# Tuning an antibody Fv against FliS

The target is FliS, a bacterial flagellar secretion chaperone.

Target sequence: MLCSKQQALYAYTQTRISSIEHPLDPIIMLYESSIEALGKAVEAIREKDIQRKIRYIDKAIAILEGLLSSLNTEVGGEIALNLQELYLYMIKELTTANIKNDTAKVEHVTTLLKELKEAWTQIRLEFKSNQ

Starting Fv, numbered sequentially along each chain: VH: EVQLQESGPSLVKPSQTLSLTCSVTGDSDLIFLWSWIRKFPGNKLEYMGYIRDEGYPYYHPSLKSRISITRDTSKNQYYLQLNSVTTEDTATYYCASLLVRVWGAGTTVTVSS VL: DIVLTQSPATLSVTPGDSVSLSCRASQSRSKLLHWYQQKSHESPRLLIKYASILTSGIPSRFSGSGSGTDFTLSINSVETEDFGMYFCQQSNSNPSTFGGGTKLEIK

Modelled complex:
Amino acid sequence: MLCSKQQALYAYTQTRISSIEHPLDPIIMLYESSIEALGKAVEAIREKDIQRKIRYIDKAIAILEGLLSSLNTEVGGEIALNLQELYLYMIKELTTANIKNDTAKVEHVTTLLKELKEAWTQIRLEFKSNQ
Amino acid sequence: EVQLQESGPSLVKPSQTLSLTCSVTGDSDLIFLWSWIRKFPGNKLEYMGYIRDEGYPYYHPSLKSRISITRDTSKNQYYLQLNSVTTEDTATYYCASLLVRVWGAGTTVTVSS
Amino acid sequence: DIVLTQSPATLSVTPGDSVSLSCRASQSRSKLLHWYQQKSHESPRLLIKYASILTSGIPSRFSGSGSGTDFTLSINSVETEDFGMYFCQQSNSNPSTFGGGTKLEIK
């Protein structure tokens, strides 16, 4: 249990000390931004606004690629590897949704992102309370 | 649509500092990480490093002692400084988005006396 | 640093031929490997991301496959605009690294 939470934190821990007070805050902000973008993408699909749909799905994909590229799979262990696979899945699903205007796929990825954001938030709270 | 354009000197003398600017125009909301990449004579590409939106940089270990990547978000500009250049730093320098989805046009820099 | 070895260094073909370009990584990259094309006097352009995902706007004659250490870019029925340099890039480990390139040229 404790090893799993510590391993999750290591998935995004950098070797260089950051001036950021908590290392997960920028990660949680990226999750929030991607969730917001996907909500707007669903709206754009419903309004048949193809340009706004492409913009917002592409924004969410770019955020996922940033989260993926920031993973430290060498020290983050199995959790970092699982996150890598999950982000790749989400990128592929959103790529397909963008082609097919598939709101169900967009909403599925959004649900996964909300669940992950909640998990990161719990880890963030435990990290801060142990300081 | 996002466009990236490098600017700076085309000629720098050995031991000087190379300073390049990447100007970003268009919708930069889709870019969260800006990279500098260089292409040497002979077509070898080197990923020099990046800077994230929150200002957190990463540098290639071989360049770490002499490279600086910074930004000015009010100008939508990103900067490369490479100190103490030698002729081995002669290359075409590119700024690029994450995964190099969008590349600048490139600027060729020659390091020569 | 992760070394990417591209082969062959030069591949001479006639338009209409189908070709495969190889990229071999010194350590497993999972699927975090990408393919770029660079034509003369142009900036590189992303063709395939994450081993097999075709970038929007890239013709379907391009495809990618592989996982781990061995990756392949395939071009089904090469067209005259396809000649140029092809690079692979890994993004699994910092620093990100590129292969040495394969030159695709007309025979």

Every structure and binding outcome here comes from computation, and nothing has been measured.

## VH CDR1 and VL CDR2

VH D29E with VL Y50D is expected to weaken binding sharply. In the starting design, our first baseline, VH D29 forms a salt bridge with target R55, and VL Y50 packs against target E65, L68, L88 and I91. The mutant yields no reliable pose. Trading a ring for a charge on that largely hydrophobic patch is the likelier problem, though the swaps are not separated. Swaps carry forward only when a mutant beats the baseline, so both are dropped.

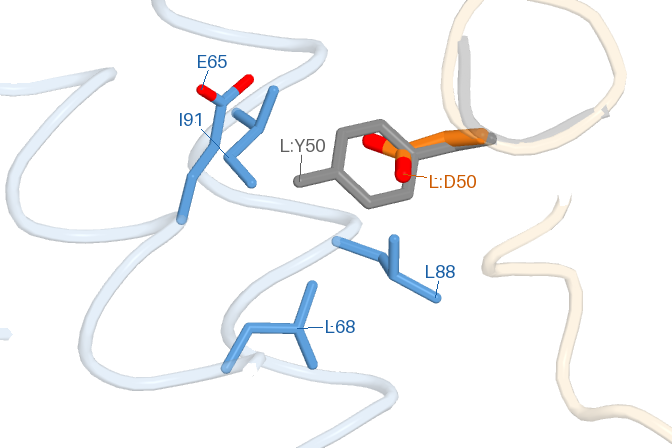
VL Y50D laid onto the baseline pose near target E65, L68, L88 and I91, with the old side chain gray, the new one orange and target residues blue. Only one of the repeated predictions is pictured each time, with dashes for its possible hydrogen bonds; only those that persist from model to model count as bonds in the text.

VH F32I is likely neutral for binding. The phenylalanine rests against target K59, A62 and I63, while isoleucine reaches only I63. A smaller hydrophobic side chain seems sufficient here.

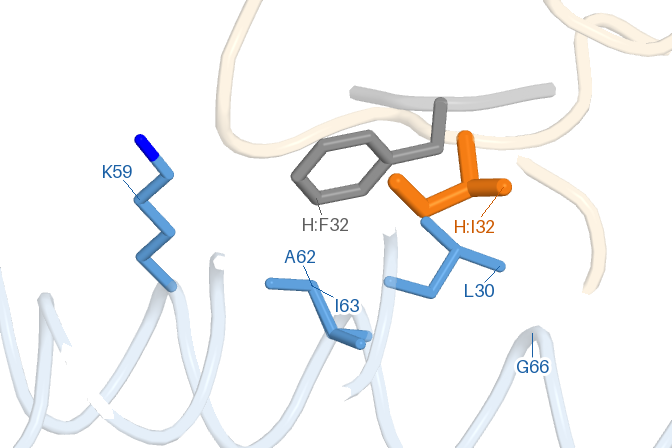
VH F32I with target L30, K59, A62, I63 and G66.

With VH F32G and Y56D plus VL L32V and K49R, modeling suggests a loss of affinity. VH D56 gains a salt bridge to target R16, which tyrosine only grazed, and VL R49 keeps the one to E65. But glycine gives up the VH F32 contacts, and VL V32 merely brushes Q84, where leucine packed against L68, Q84 and L88. The pose shifts, loosening VH CDR1 from target R55, D58 and K59. The lost packing plausibly outweighs the new contacts.

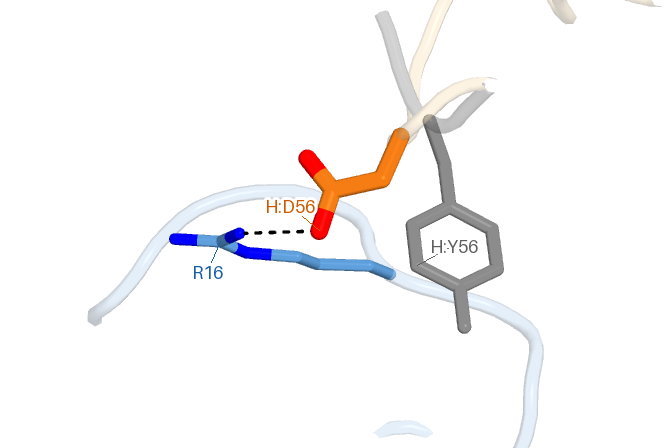
VH Y56D near target R16, with the old binder laid onto the new pose.

VH D29Q is expected to leave binding about as it is. Glutamine loses the salt bridge to target R55 and only skims K59, while VH L30 leaves target D58. That charge pair appears dispensable.

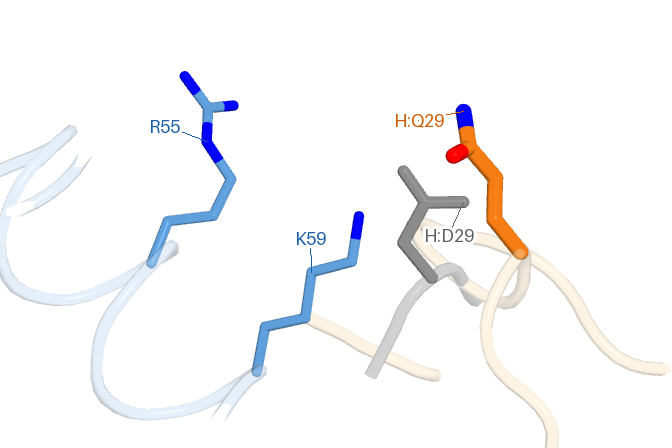
VH D29Q with target R55 and K59.

## Around target E65

VH L98Y with VL Y50S is likely very detrimental to binding. Both original residues pack against target E65, and the mutant has no dependable pose. Serine cannot cover the patch under VL Y50, although a bulkier VH 98 could also be responsible.

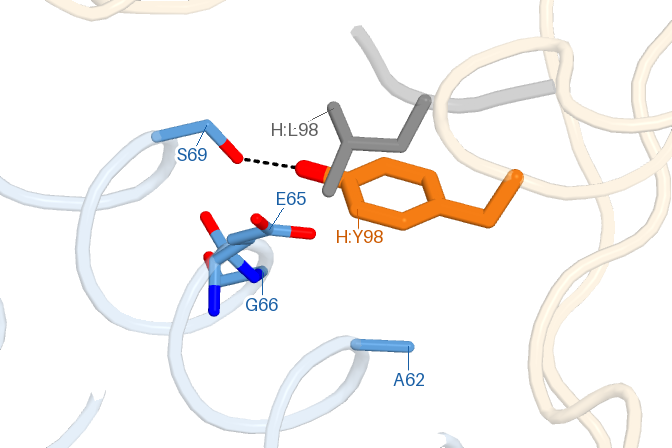
VH L98Y with target A62, E65, G66 and S69.

With VH L33V and Y56Q plus VL K49H and I53W, the binder is predicted to lose much of its affinity. The original VH residues hardly touch FliS, but VL K49 pairs with target E65 and VL I53 rests on target K92. Histidine is mostly uncharged and tryptophan needs more room, so either might disrupt the fit. With no credible pose, the cause stays open.

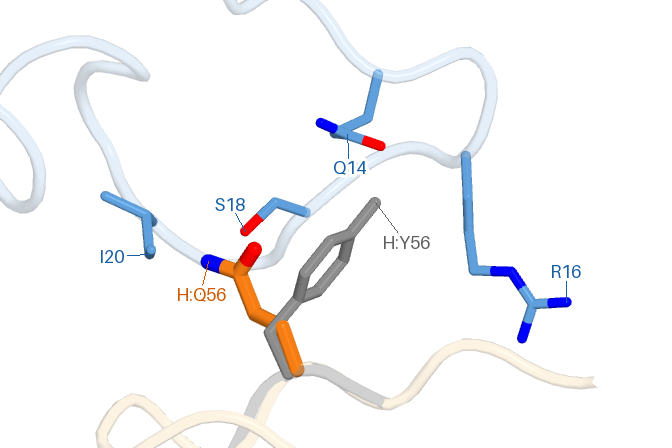
VH Y56Q laid onto the baseline pose near target Q14, R16, S18 and I20.

VH Y59K with VL Y50D is expected to weaken binding severely. VH Y59 has no lasting target contact, and again no reliable pose emerges. Suspicion falls on VL 50, where aspartate would remove the ring's packing and put a negative charge beside target E65.

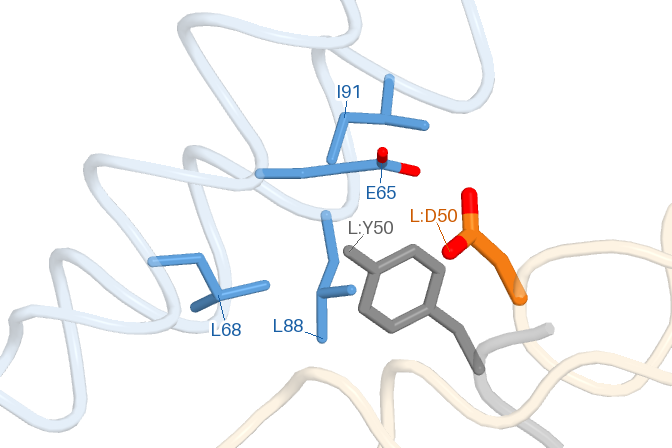
VL Y50D with target E65, L68, L88 and I91.

## VH CDR1 and VL CDR3

VH L30Q with VL N92Y is likely neutral for binding. VH 30 goes from packing on target D58 and K59 to grazing K59 and A62. VL 92, which only brushed target T73 and Q84, now packs against Q84. The changes may cancel, or both may matter little.

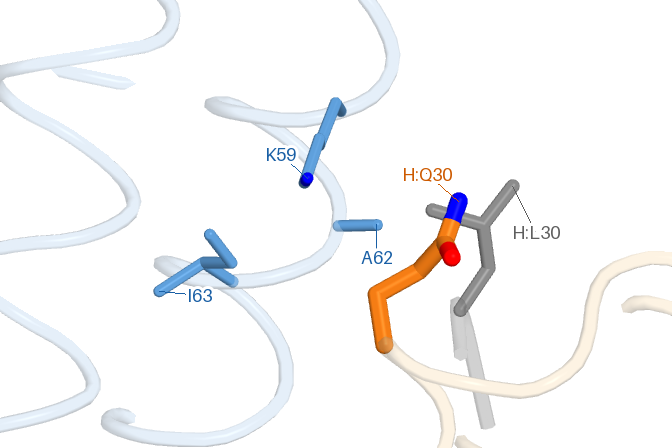
VH L30Q near target K59, A62 and I63, with the old binder laid onto the new pose.

With VH L30M and VL N92D, modeling suggests the binder retains its affinity. Methionine preserves leucine's contacts with target D58 and K59, and aspartate hydrogen-bonds to Q84. The added bond brings no evident gain in this pairing.

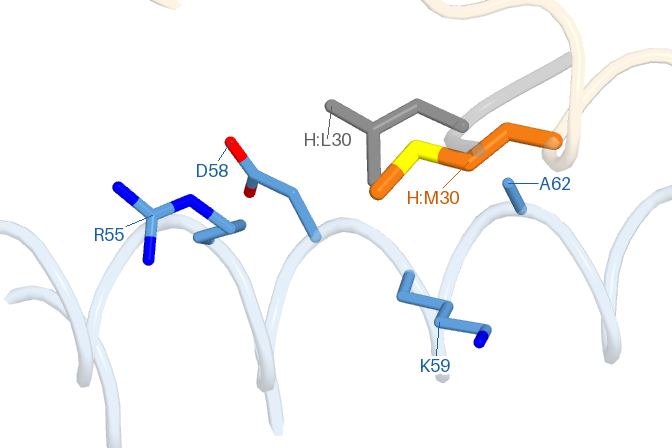
VH L30M with target R55, D58, K59 and A62.

## VH CDR3 and VL CDR2

VH L99R is expected to leave binding essentially unchanged. Leucine packs against target E65, whereas arginine finds no stable partner despite that nearby acid. VH L30 also slips off target D58. The leucine apparently contributes little.

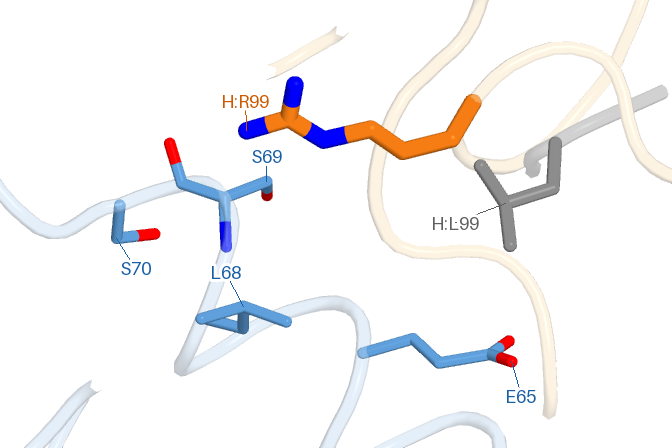
VH L99R with target E65, L68, S69 and S70.

VH L99N is likely beneficial for binding, and it becomes the baseline. Asparagine only lightly touches target E65 and S69. VH L30 trades target D58 for A62, and VH D27 loses its salt bridge to R55. These contacts do not explain the gain, though a compact polar residue may suit this spot better than leucine or arginine.

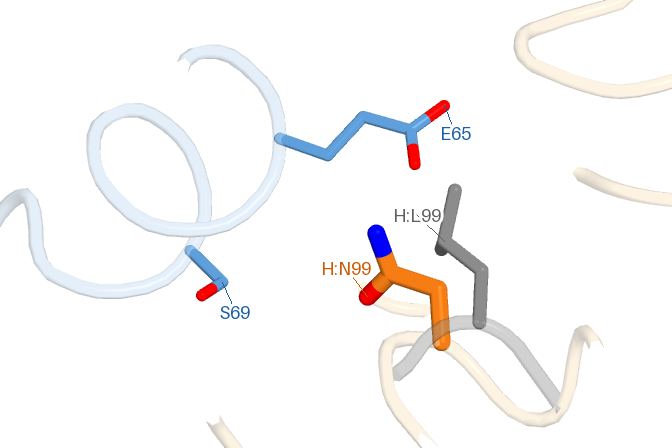
VH L99N with target E65 and S69.

With VL I53A, the binder is predicted to lose affinity. In the current baseline, isoleucine packs against target K92 and T95, and alanine reaches neither. The pose shifts: VH CDR1 moves toward target R55, and VL K49 loses its salt bridge to E65. The larger side chain probably helps hold VL in place.

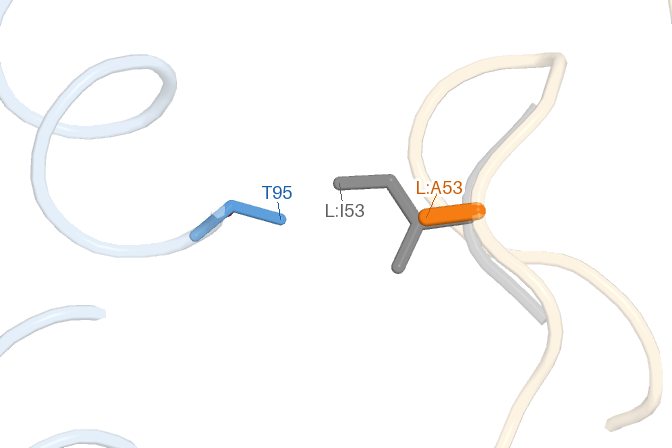
VL I53A near target T95, with the old binder laid onto the new pose.

## VH CDR2 and the VL loops near target Q84

VH F32L with VH D53F is expected to improve binding greatly, and both swaps enter the baseline. VH L32 keeps the contacts with target L30 and I63 that phenylalanine had by this stage. VH D53 had no steady partner, but F53 packs against target P26, I27 and L30. Nearby, VH L33, E54 and Y56 settle against target S69, P26 and Q14, respectively. Covering the hydrophobic patch is the most plausible source of the gain, although D53F is not tested alone.

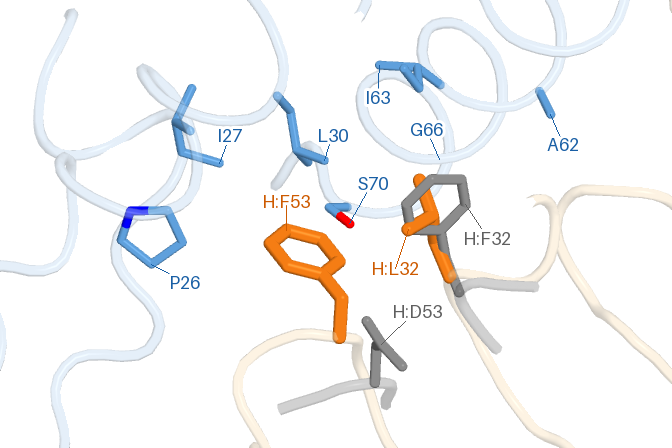
VH F32L and D53F with target P26, I27, L30, A62, I63, G66 and S70.

VL S30T with VL N92W is likely highly detrimental to binding. Threonine loses the hydrogen bond that serine now makes to target E85, and tryptophan only grazes T73. VL Y50 also loses a hydrogen bond to E65, and VH E54 leaves P26. Disturbed polar contacts may be the cause. Tyrosine was tolerated at VL 92 earlier, so a ring there is not enough to explain it.

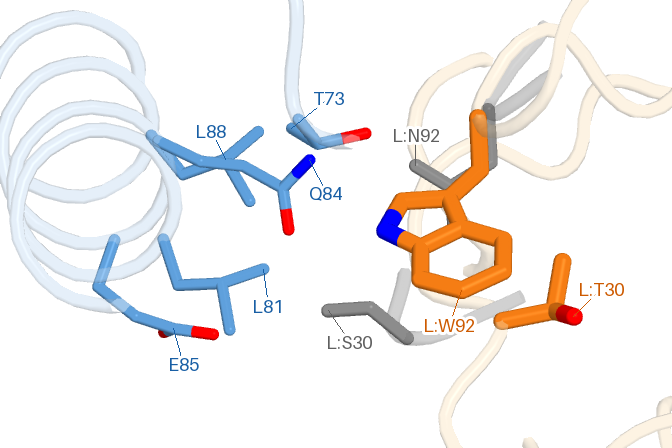
VL N92W and S30T with target T73, L81, Q84, E85 and L88.

With VH F53W, modeling suggests affinity holds steady, so the baseline keeps F53. Tryptophan covers the same target P26, I27 and L30, touches S70 and hydrogen-bonds to the P26 backbone. Phenylalanine seems to capture most of what this patch offers.

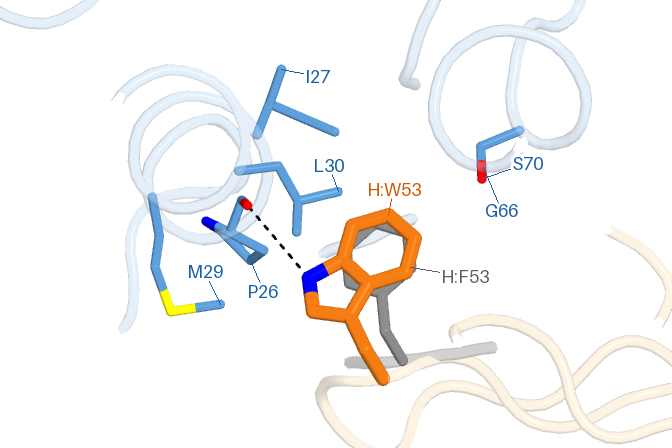
VH F53W with target P26, I27, M29, L30, G66 and S70.

VH R52E with VL S30H, Y50T and N92Y is expected to weaken binding drastically. In the baseline, VH R52 hydrogen-bonds to the target S70 backbone, VL S30 bonds to E85, VL Y50 covers its patch beside E65, and VL N92 barely makes contact. No trustworthy pose remains. The charge reversal and the loss of the VL 50 ring are both plausible causes.

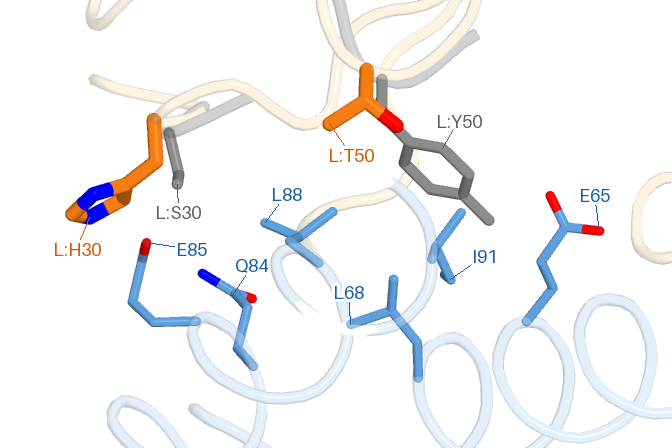
VL Y50T and S30H laid onto the baseline pose near target E65, L68, Q84, E85, L88 and I91.

VH E54D and P57I with VL S30R and N92Q are likely beneficial for binding, and all are kept. VH 54 stays on target P26, and VH 57 still has no steady contact. VL R30 replaces serine's hydrogen bond with a salt bridge to target E85, bonds to Q84 and packs against L81. VL Q92 hydrogen-bonds to T73 and Q84, which asparagine only brushed. VH R101 gains a salt bridge to E65, while VH L98 leaves S69 and VL L32 leaves L88. The longer polar VL side chains offer the best explanation, but no swap is isolated.

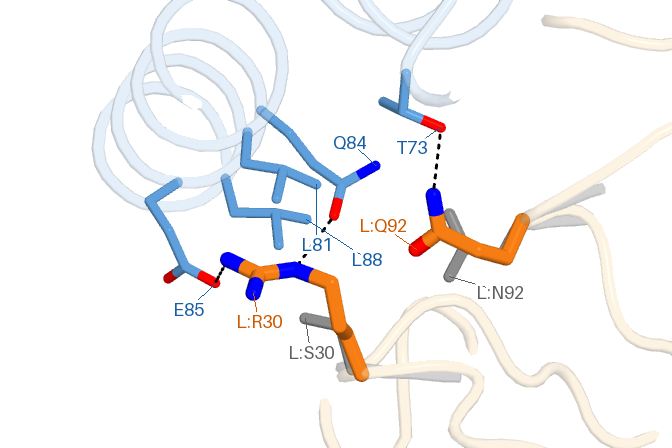
VL S30R and N92Q with target T73, L81, Q84, E85 and L88.

## The whole interface

The best design carries VH F32L, D53F, E54D, P57I and L99N with VL S30R and N92Q. It has a confidently modeled interface and is predicted to bind far better than the start.

Final sequence: VH: EVQLQESGPSLVKPSQTLSLTCSVTGDSDLILLWSWIRKFPGNKLEYMGYIRFDGYIYYHPSLKSRISITRDTSKNQYYLQLNSVTTEDTATYYCASLNVRVWGAGTTVTVSS VL: DIVLTQSPATLSVTPGDSVSLSCRASQSRRKLLHWYQQKSHESPRLLIKYASILTSGIPSRFSGSGSGTDFTLSINSVETEDFGMYFCQQSQSNPSTFGGGTKLEIK

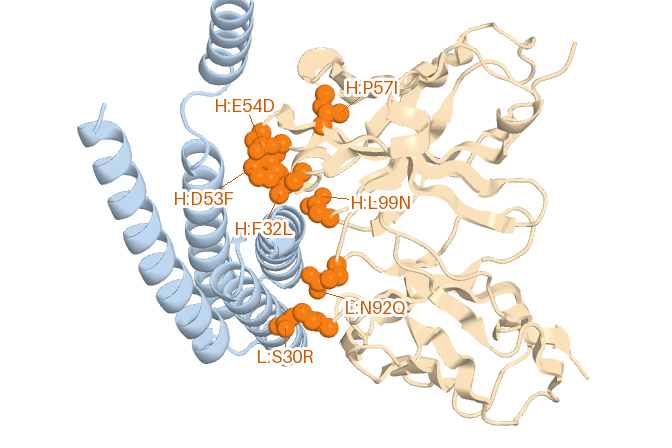
The final complex, with FliS pale blue, the Fv pale orange and side chains that differ from the start as orange spheres.

The predictions favor covering two hydrophobic patches on FliS. Target P26, I27, L30 and I63 suit an aromatic at VH 53 beside a hydrophobic residue at VH 32. Target L68, L88 and I91 suit tyrosine at VL 50, flanked by VL L32 and by VL I53 against target K92.

Between and beside these patches, the models prefer polar partners. Target E65 pairs with VL K49 and VH R101, and a compact asparagine at VH 99 bonds to the target A62 backbone in the final model. Target T73, Q84 and E85 suit long polar side chains such as VL R30 and Q92. The salt bridges to target R55 look less important.

The predictions argue against shrinking VL I53, combining VL T30 with W92, or stripping bulk from VH 32 and VL 32 together. Above all, they favor keeping VL Y50: it is never swapped alone, but every mutant that puts a small polar or acidic residue there loses a reliable pose.